A helical minibinder against an AraC family regulator

A tryptophan near the start of the chain marks the binding site on the target, an AraC family transcriptional regulator from Burkholderiaceae. The site is mostly helical, and the binder is a 94-residue protein with three helices. Every structure and outcome here is computed, so statements about affinity are predictions with no measurements behind them.

Target sequence: MPSGWLALAADARLGPSVQAVLQAPEKPWTVESLGDTSAMSRATYARHFRERAGMSVGAFVAQIRMMHACALLQDTQRGQAEIGQAVGYQSEAAFGKAFRAVLGTTPGRWRRAQRES

Starting binder sequence: SNIKNLLIELQLLIYRLFLLALKPKEGDDEDVEEIFKSSLERIKKRVKKYLKENGASEEEKEEAEEIFKKYEKEAKEHVKYVKEKIEKRKKKKK

Each trial mutates the best binder so far, called the template, and is compared with it. Mutations always belong to the binder. At the outset, binder helix 1 runs across the site, with L12 against target M67, C70 and W110, and Y15 against target W5, L22, M67 and H68. Helix 3 meets target S3 and L6, while R46 of helix 2 reaches the target's C-terminal end.

Trial 1. The mutations E9→D, R16→H, E74→K and Y81→Q severely compromise predicted affinity. In the template, binder E9 hydrogen-bonds to target Q114, and R16 hydrogen-bonds to target Q74 and forms a salt bridge with D75. Aspartate and histidine are shorter, and histidine is usually uncharged, so these links may be out of reach. Helix 3 also changes where it meets target S3 and L6. The variant has no reliable placement in which to check these ideas.

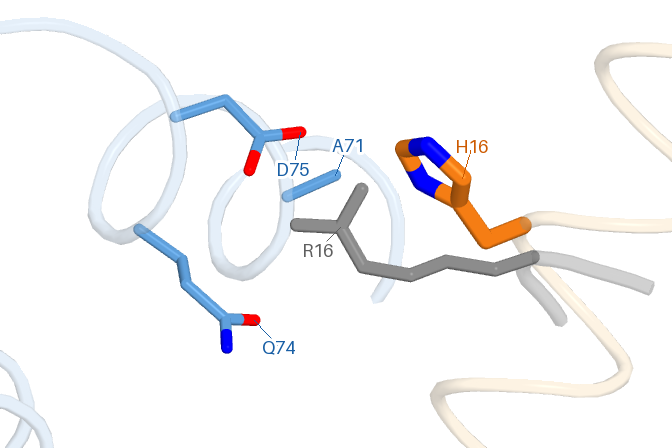
Binder R16→H near target A71, Q74 and D75, with the old side chain gray, the new one orange and the target's residues blue. In every panel, a dashed line is a polar contact in that particular model; some don't hold up in repeat predictions, and the text doesn't count them.

Trial 2. In silico, the affinity of the E9→N, E53→D variant declines relative to the template. The hydrogen bond from binder position 9 to target Q114 gives way to a glancing contact with Q74 and Q114. Position 53, in helix 2, has no lasting contact either way. The lost bond is a plausible cause in this setting, although the mutations are not separated.

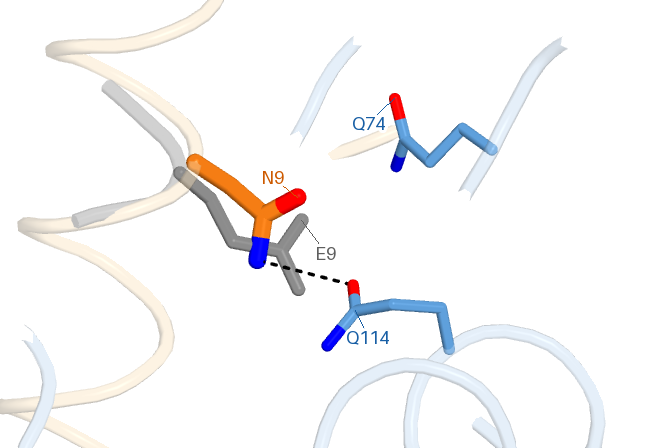
Binder E9→N beside target Q74 and Q114.

Trial 3. With I14→M, R46→A and K85→R in place, the target is predicted to be engaged less well. Binder I14 packs against target W5, whereas methionine only grazes W5 and L6. Alanine cannot make the hydrogen bonds that R46 forms with target Q114 and S117. A new bond from R85 to target Q19 apparently does not offset these losses.

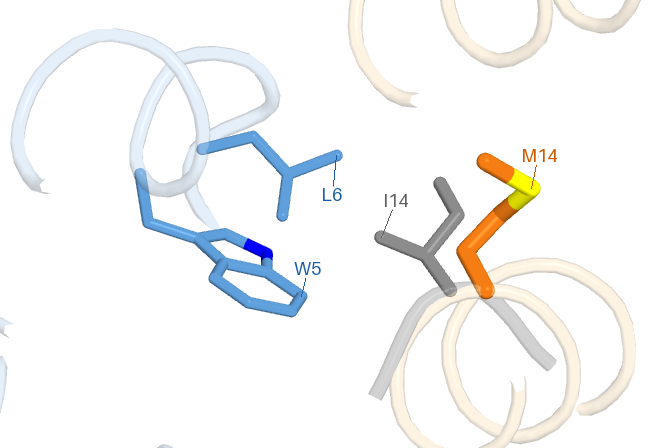
Binder I14→M beside target W5 and L6.

Trial 4. Relative to the template, E9→D, L12→P, E77→D and Y81→F seem to disfavor complex formation strongly in the model. No dependable complex emerges. Proline is the leading suspect, because it lacks the backbone NH a helix needs and replaces the leucine lying on target M67, C70 and W110. The effects at position 9 and at positions 77 and 81, near target L6, remain unresolved.

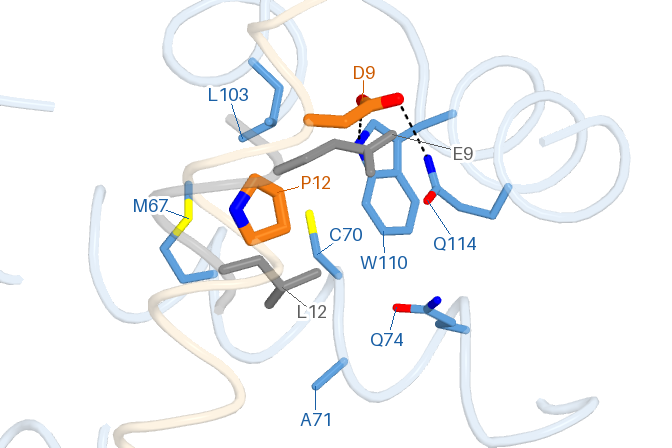
Binder L12→P and E9→D near target M67, C70, W110 and Q114.

Trial 5. For Q11→F, L12→M, K23→T and Y71→I, the prediction is far worse than for the template, and the binder's position becomes uncertain. Binder Q11 fits among target P2, W5, Q63 and M67, where a phenyl ring may be too bulky. Methionine changes the shape of neighboring position 12. Loop residue K23, which bonds to the backbone of target Q23, is shortened, while Y71 has little contact to lose.

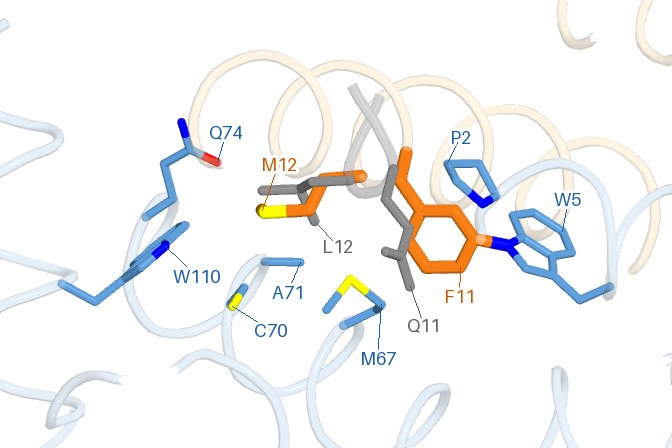
Binder Q11→F and L12→M near target P2, W5, M67, C70 and W110.

Trial 6. Modelled engagement of the target by the L12→I, Y15→M variant wanes, again without a trustworthy placement. Both mutations preserve nonpolar character but alter shape. Isoleucine branches closer to the backbone than leucine does. Methionine lacks both the ring of binder Y15 and its capacity to hydrogen-bond to target H68. Hydrophobicity alone therefore seems insufficient for at least one of these positions.

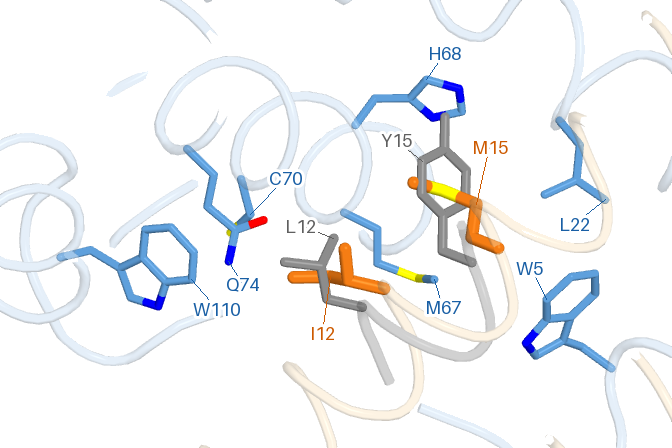
Binder Y15→M and L12→I near target W5, L22, M67, H68 and W110.

Trial 7. The mutations I8→L, E9→T and H78→E reduce predicted affinity. Binder I8 rests on target L103, but leucine only brushes Q63, M67 and V102. Threonine at position 9 loses the bond to target Q114. Glutamate at position 78 still packs against target L6, although it brings a charge to a nonpolar partner. Any of these could contribute.

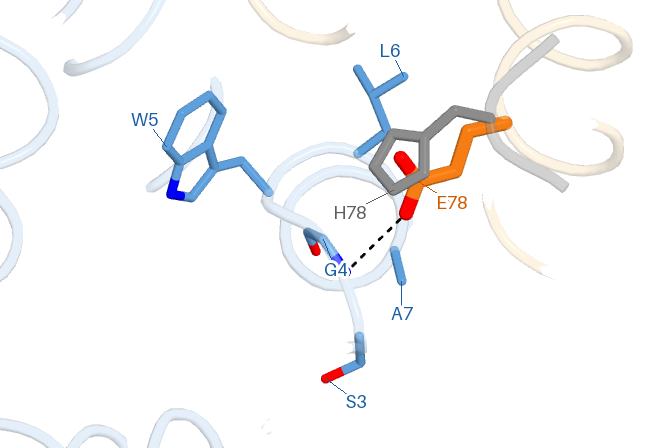
Binder H78→E beside target S3, W5 and L6.

Trial 8. In silico, the affinity of the I8→F, L12→H, E74→L variant falls far below the template's. Binder positions 8 and 12 lie one turn apart, facing target L103, M67, C70 and W110. A larger ring beside a polar ring probably fits this nonpolar surface poorly. Position 74, next to target S3, also loses its charge. With no credible complex, this explanation rests on the old contacts.

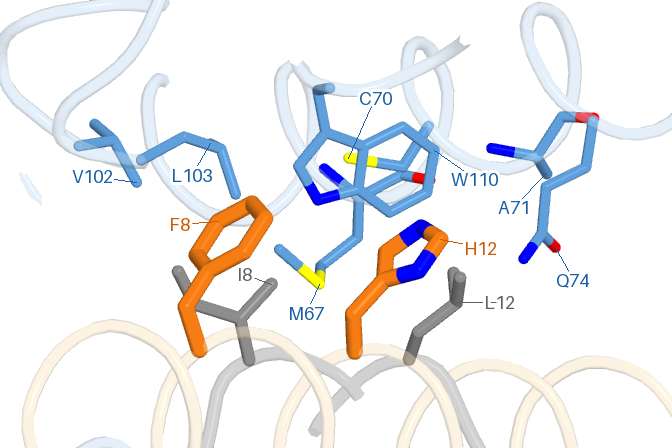
Binder L12→H and I8→F, laid onto the template's pose, near target M67, C70, L103 and W110.

Trial 9. With I3→V, F18→L and H78→M in place, the target is predicted to be engaged far better. Binder L18 keeps the packing on target W5 and L22 but gives up L6 and A9. M78 still covers target L6, now with a flexible nonpolar chain, and position 3 makes no sustained contact. Elsewhere, binder K4, I8 and L12 gain packing on target G104, W110 and A71, respectively. The smaller residue at 18 may let helix 1 settle more closely, but no mutation is tested alone. This variant becomes the template.

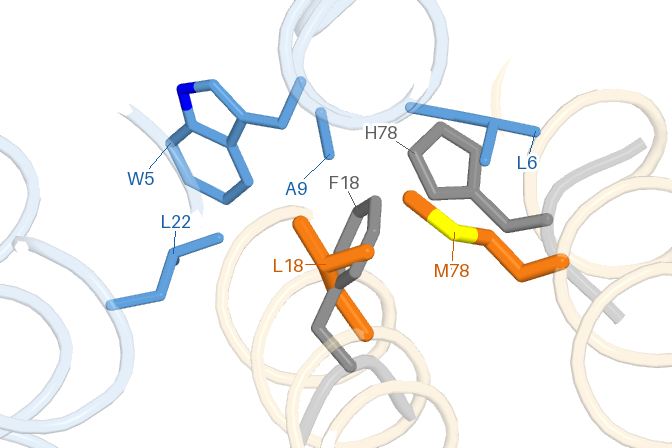
Binder F18→L and H78→M beside target W5, L6, A9 and L22.

Trial 10. Relative to the new template, I14→F, R16→Q and L22→Y seem to disfavor the modelled complex. The rings find extra partners, binder F14 reaching target P2 and Y22 reaching target A9. Glutamine at 16, however, loses the salt bridge to target D75 and scarcely meets Q74. The recently gained packing on target G104, W110 and A71 also disappears, so local gains appear to come at a wider cost.

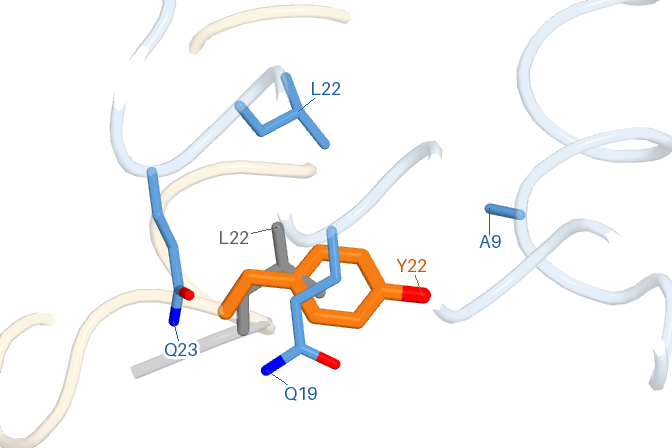
Binder L22→Y beside target A9, Q19, L22 and Q23.

Trial 11. For L22→R, Y71→F and E74→K, the prediction is much worse. In this template, binder E74 hydrogen-bonds to target S3 and to the backbone of S3 and G4. Lysine, which cannot accept hydrogen bonds, retains only packing on S3. Binder F71 slips off target P2, and R22 bonds to target Q23 but leaves Q19. Both new positive charges may suit their surroundings poorly.

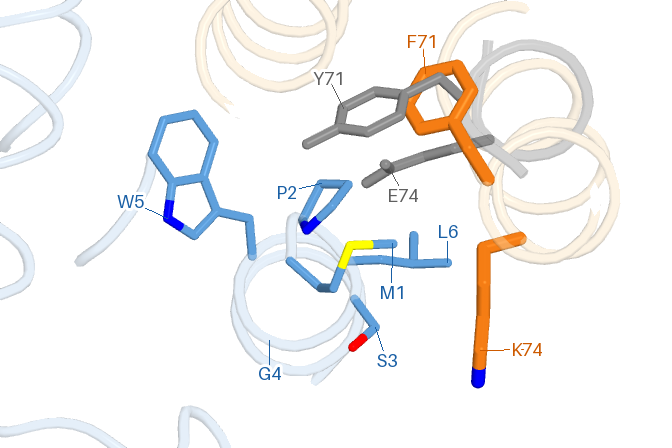
Binder E74→K and Y71→F beside target M1, P2, S3 and G4.

Trial 12. Predicted engagement by the S1→M, E9→N, K45→R, Y81→F variant intensifies. Binder E9 makes only marginal contact in the template, whereas N9 hydrogen-bonds to target Q74 and Q114. F81, lacking the hydroxyl, extends its packing from target L6 to the nonpolar A9 and A10. Binder N5 gains bonds to target T105 and W110, while positions 1 and 45 have no persistent contact. E9→N also appears in the losing variant of trial 2, so its value may depend on context. All four mutations are carried forward.

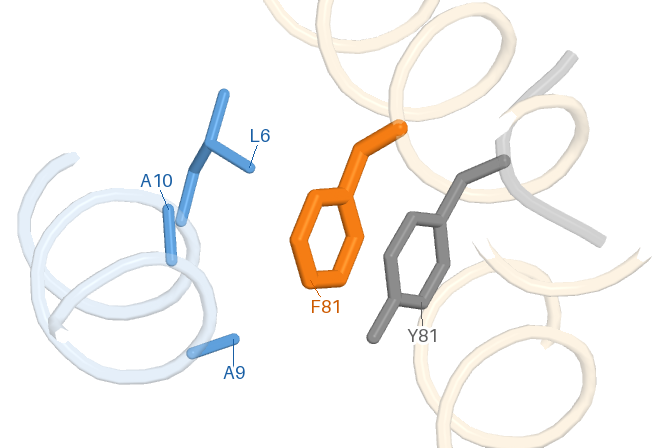
Binder Y81→F beside target L6, A9 and A10.

Trial 13. The mutations N5→D, Q11→N, I35→F and E74→Q leave predicted affinity about the same, and the template is retained. Binder D5 trades contacts with target T105, W110 and A113 for a salt bridge with R109. N11 keeps target M67 but exchanges M1 and W5 for P2. Q74 of the binder loses the bond to the backbone of target S3, and position 35 stays clear of the target. Gains and losses may cancel.

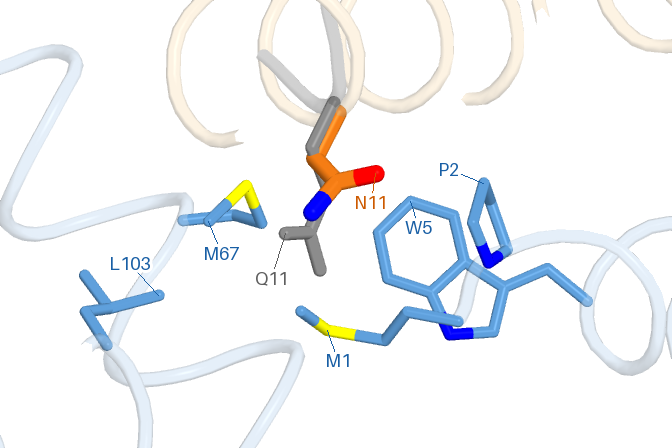
Binder Q11→N near target M1, P2, W5 and M67.

Trial 14. In silico, the affinity of the I8→K, Q11→E, L18→K, K23→H variant drops steeply, and no convincing complex forms. Binder I8 lies on target L103 and W110, Q11 on M1, W5 and M67, and L18 on W5, V18 and L22. Burying charges against these nonpolar groups is probably costly, since each must shed water. The change at 23, beside target L22 and Q23, cannot be assessed separately.

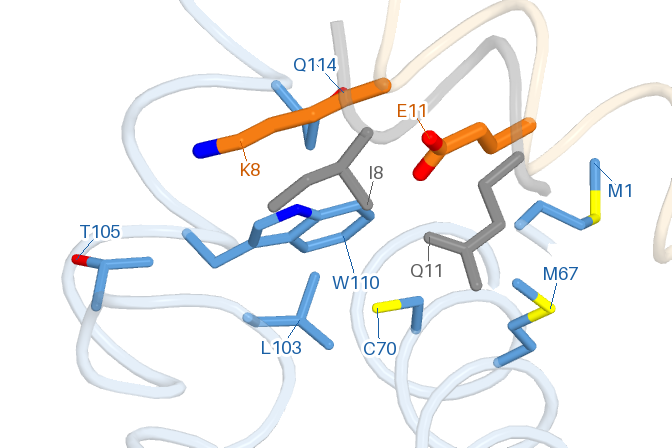
Binder I8→K and Q11→E near target M1, M67, L103 and W110.

Trial 15. With Q11→N and L22→Q in place, the target is expected to be engaged less well. Binder N11 shifts as in trial 13. Glutamine at 22 loses packing on target V18 and the backbone bond to Q19, and binder N5 loses its bonds to target T105 and W110. Since Q11→N is tolerated in the earlier combination, suspicion falls on the polar residue at 22, though compensation in that trial is possible.

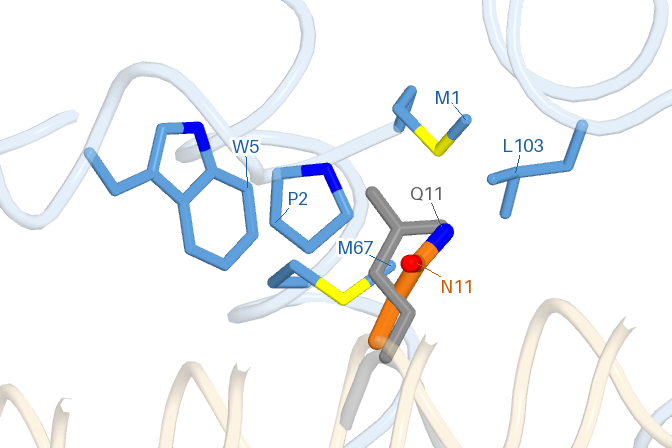
Binder Q11→N beside target M1, P2, W5, M67 and L103.

Trial 16. Relative to the template, L40→I and E74→Q seem to favor complex formation in the model, and both are carried forward. Position 40, in helix 2, has no stable target contact. Binder Q74 only skims target P2 and S3, giving up the glutamate's bond to the S3 backbone, and binder L18 loses target V18. The contacts do not explain the improvement.

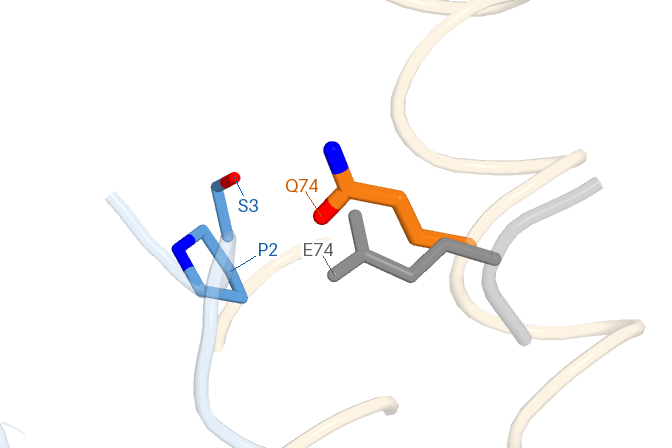
Binder E74→Q beside target P2 and S3.

Trial 17. For N2→R, K4→R, I8→S and L12→N, the prediction is far worse. Neither arginine holds a contact. Binder S8 hydrogen-bonds to target W110 and N12 to the backbone of target M67, but the packing of I8 and L12 is gone, as are the bonds from binder N5. Hydrogen bonds from small polar residues appear to be a poor substitute for covering this nonpolar patch.

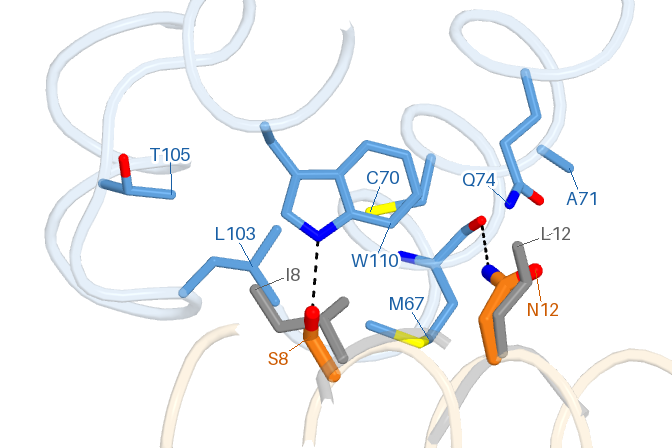
Binder L12→N and I8→S beside target M67, C70, L103 and W110.

Trial 18. Computed engagement by the Q11→E, L18→Q, E53→I variant wanes sharply. Binder E11 loses the packing on target M1 and P2 and only grazes W5, Q63 and M67, consistent with a charge being unwelcome there. Q18 keeps target W5 and L22 and adds a bond to the W5 backbone, but makes the contact more polar. Position 53 loses a faint contact with target S117, and binder N5 again lets go of target T105 and W110.

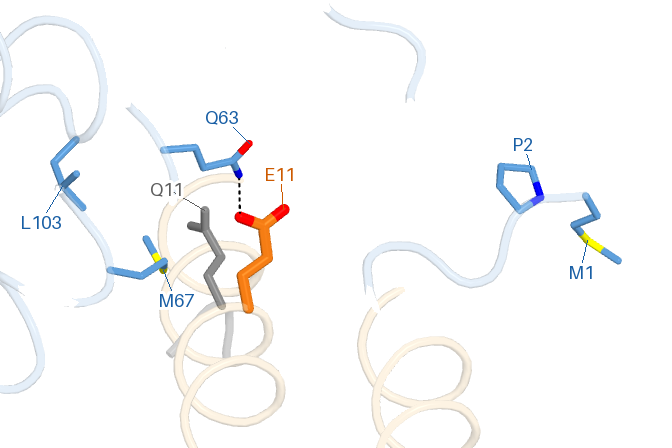
Binder Q11→E beside target M1, P2, Q63 and M67.

Trial 19. The mutations Q11→N and K70→V compromise predicted affinity. Binder N11 keeps the same partners, target M1, P2 and M67, and position 70 has none before or after. The visible loss is at binder N5, which leaves target W110 and A113. The shorter residue at 11 might shift helix 1, or valine might destabilize helix 3, but the contacts do not decide between them.

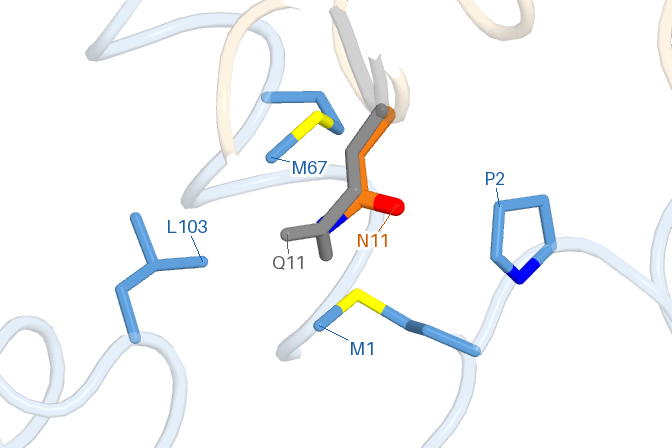
Binder Q11→N beside target M1, P2, M67 and L103.

The best design is the variant from trial 16, which has a confidently modelled interface and is predicted to bind far better than the start. It carries S1→M, I3→V, E9→N, F18→L, L40→I, K45→R, E74→Q, H78→M and Y81→F.

Final binder sequence: MNVKNLLINLQLLIYRLLLLALKPKEGDDEDVEEIFKSSIERIKRRVKKYLKENGASEEEKEEAEEIFKKYEKQAKEMVKFVKEKIEKRKKKKK

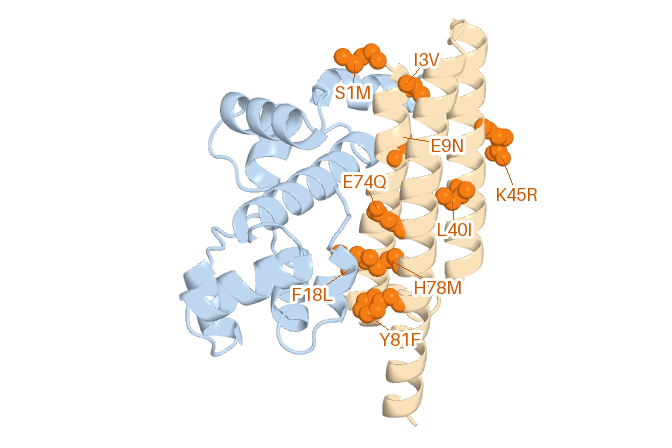
The final complex, with the target pale blue, the binder pale orange and the side chains that differ from the start shown as orange spheres.

The predictions favor a nonpolar stripe along binder helix 1. I8 and L12 cover the target patch formed by M67, C70, A71, L103 and W110, while I14, Y15 and L18 gather around target W5. Binder L22 extends the stripe to target V18, Q19 and L22, and neutral Q11 fits against target M1, P2 and M67. On helix 3, the preferred side chains are also nonpolar, with M78 on target L6 and F81 on L6, A9 and A10.

Around this core, the predictions favor polar partners: binder N5 for target T105, N9 for target Q74 and Q114, R16 for target Q74 and D75, and R46 for the backbone near target Q114. They disfavor variants that replace binder I8, L12 or Y15, put charge at 11, make 18 or 22 polar, shorten the arginine at 16 or 46, or place lysine at 74. Because every trial combines mutations, these preferences are inferences about a pattern, and the most consistent is to keep the target's nonpolar surface covered by nonpolar side chains of suitable shape.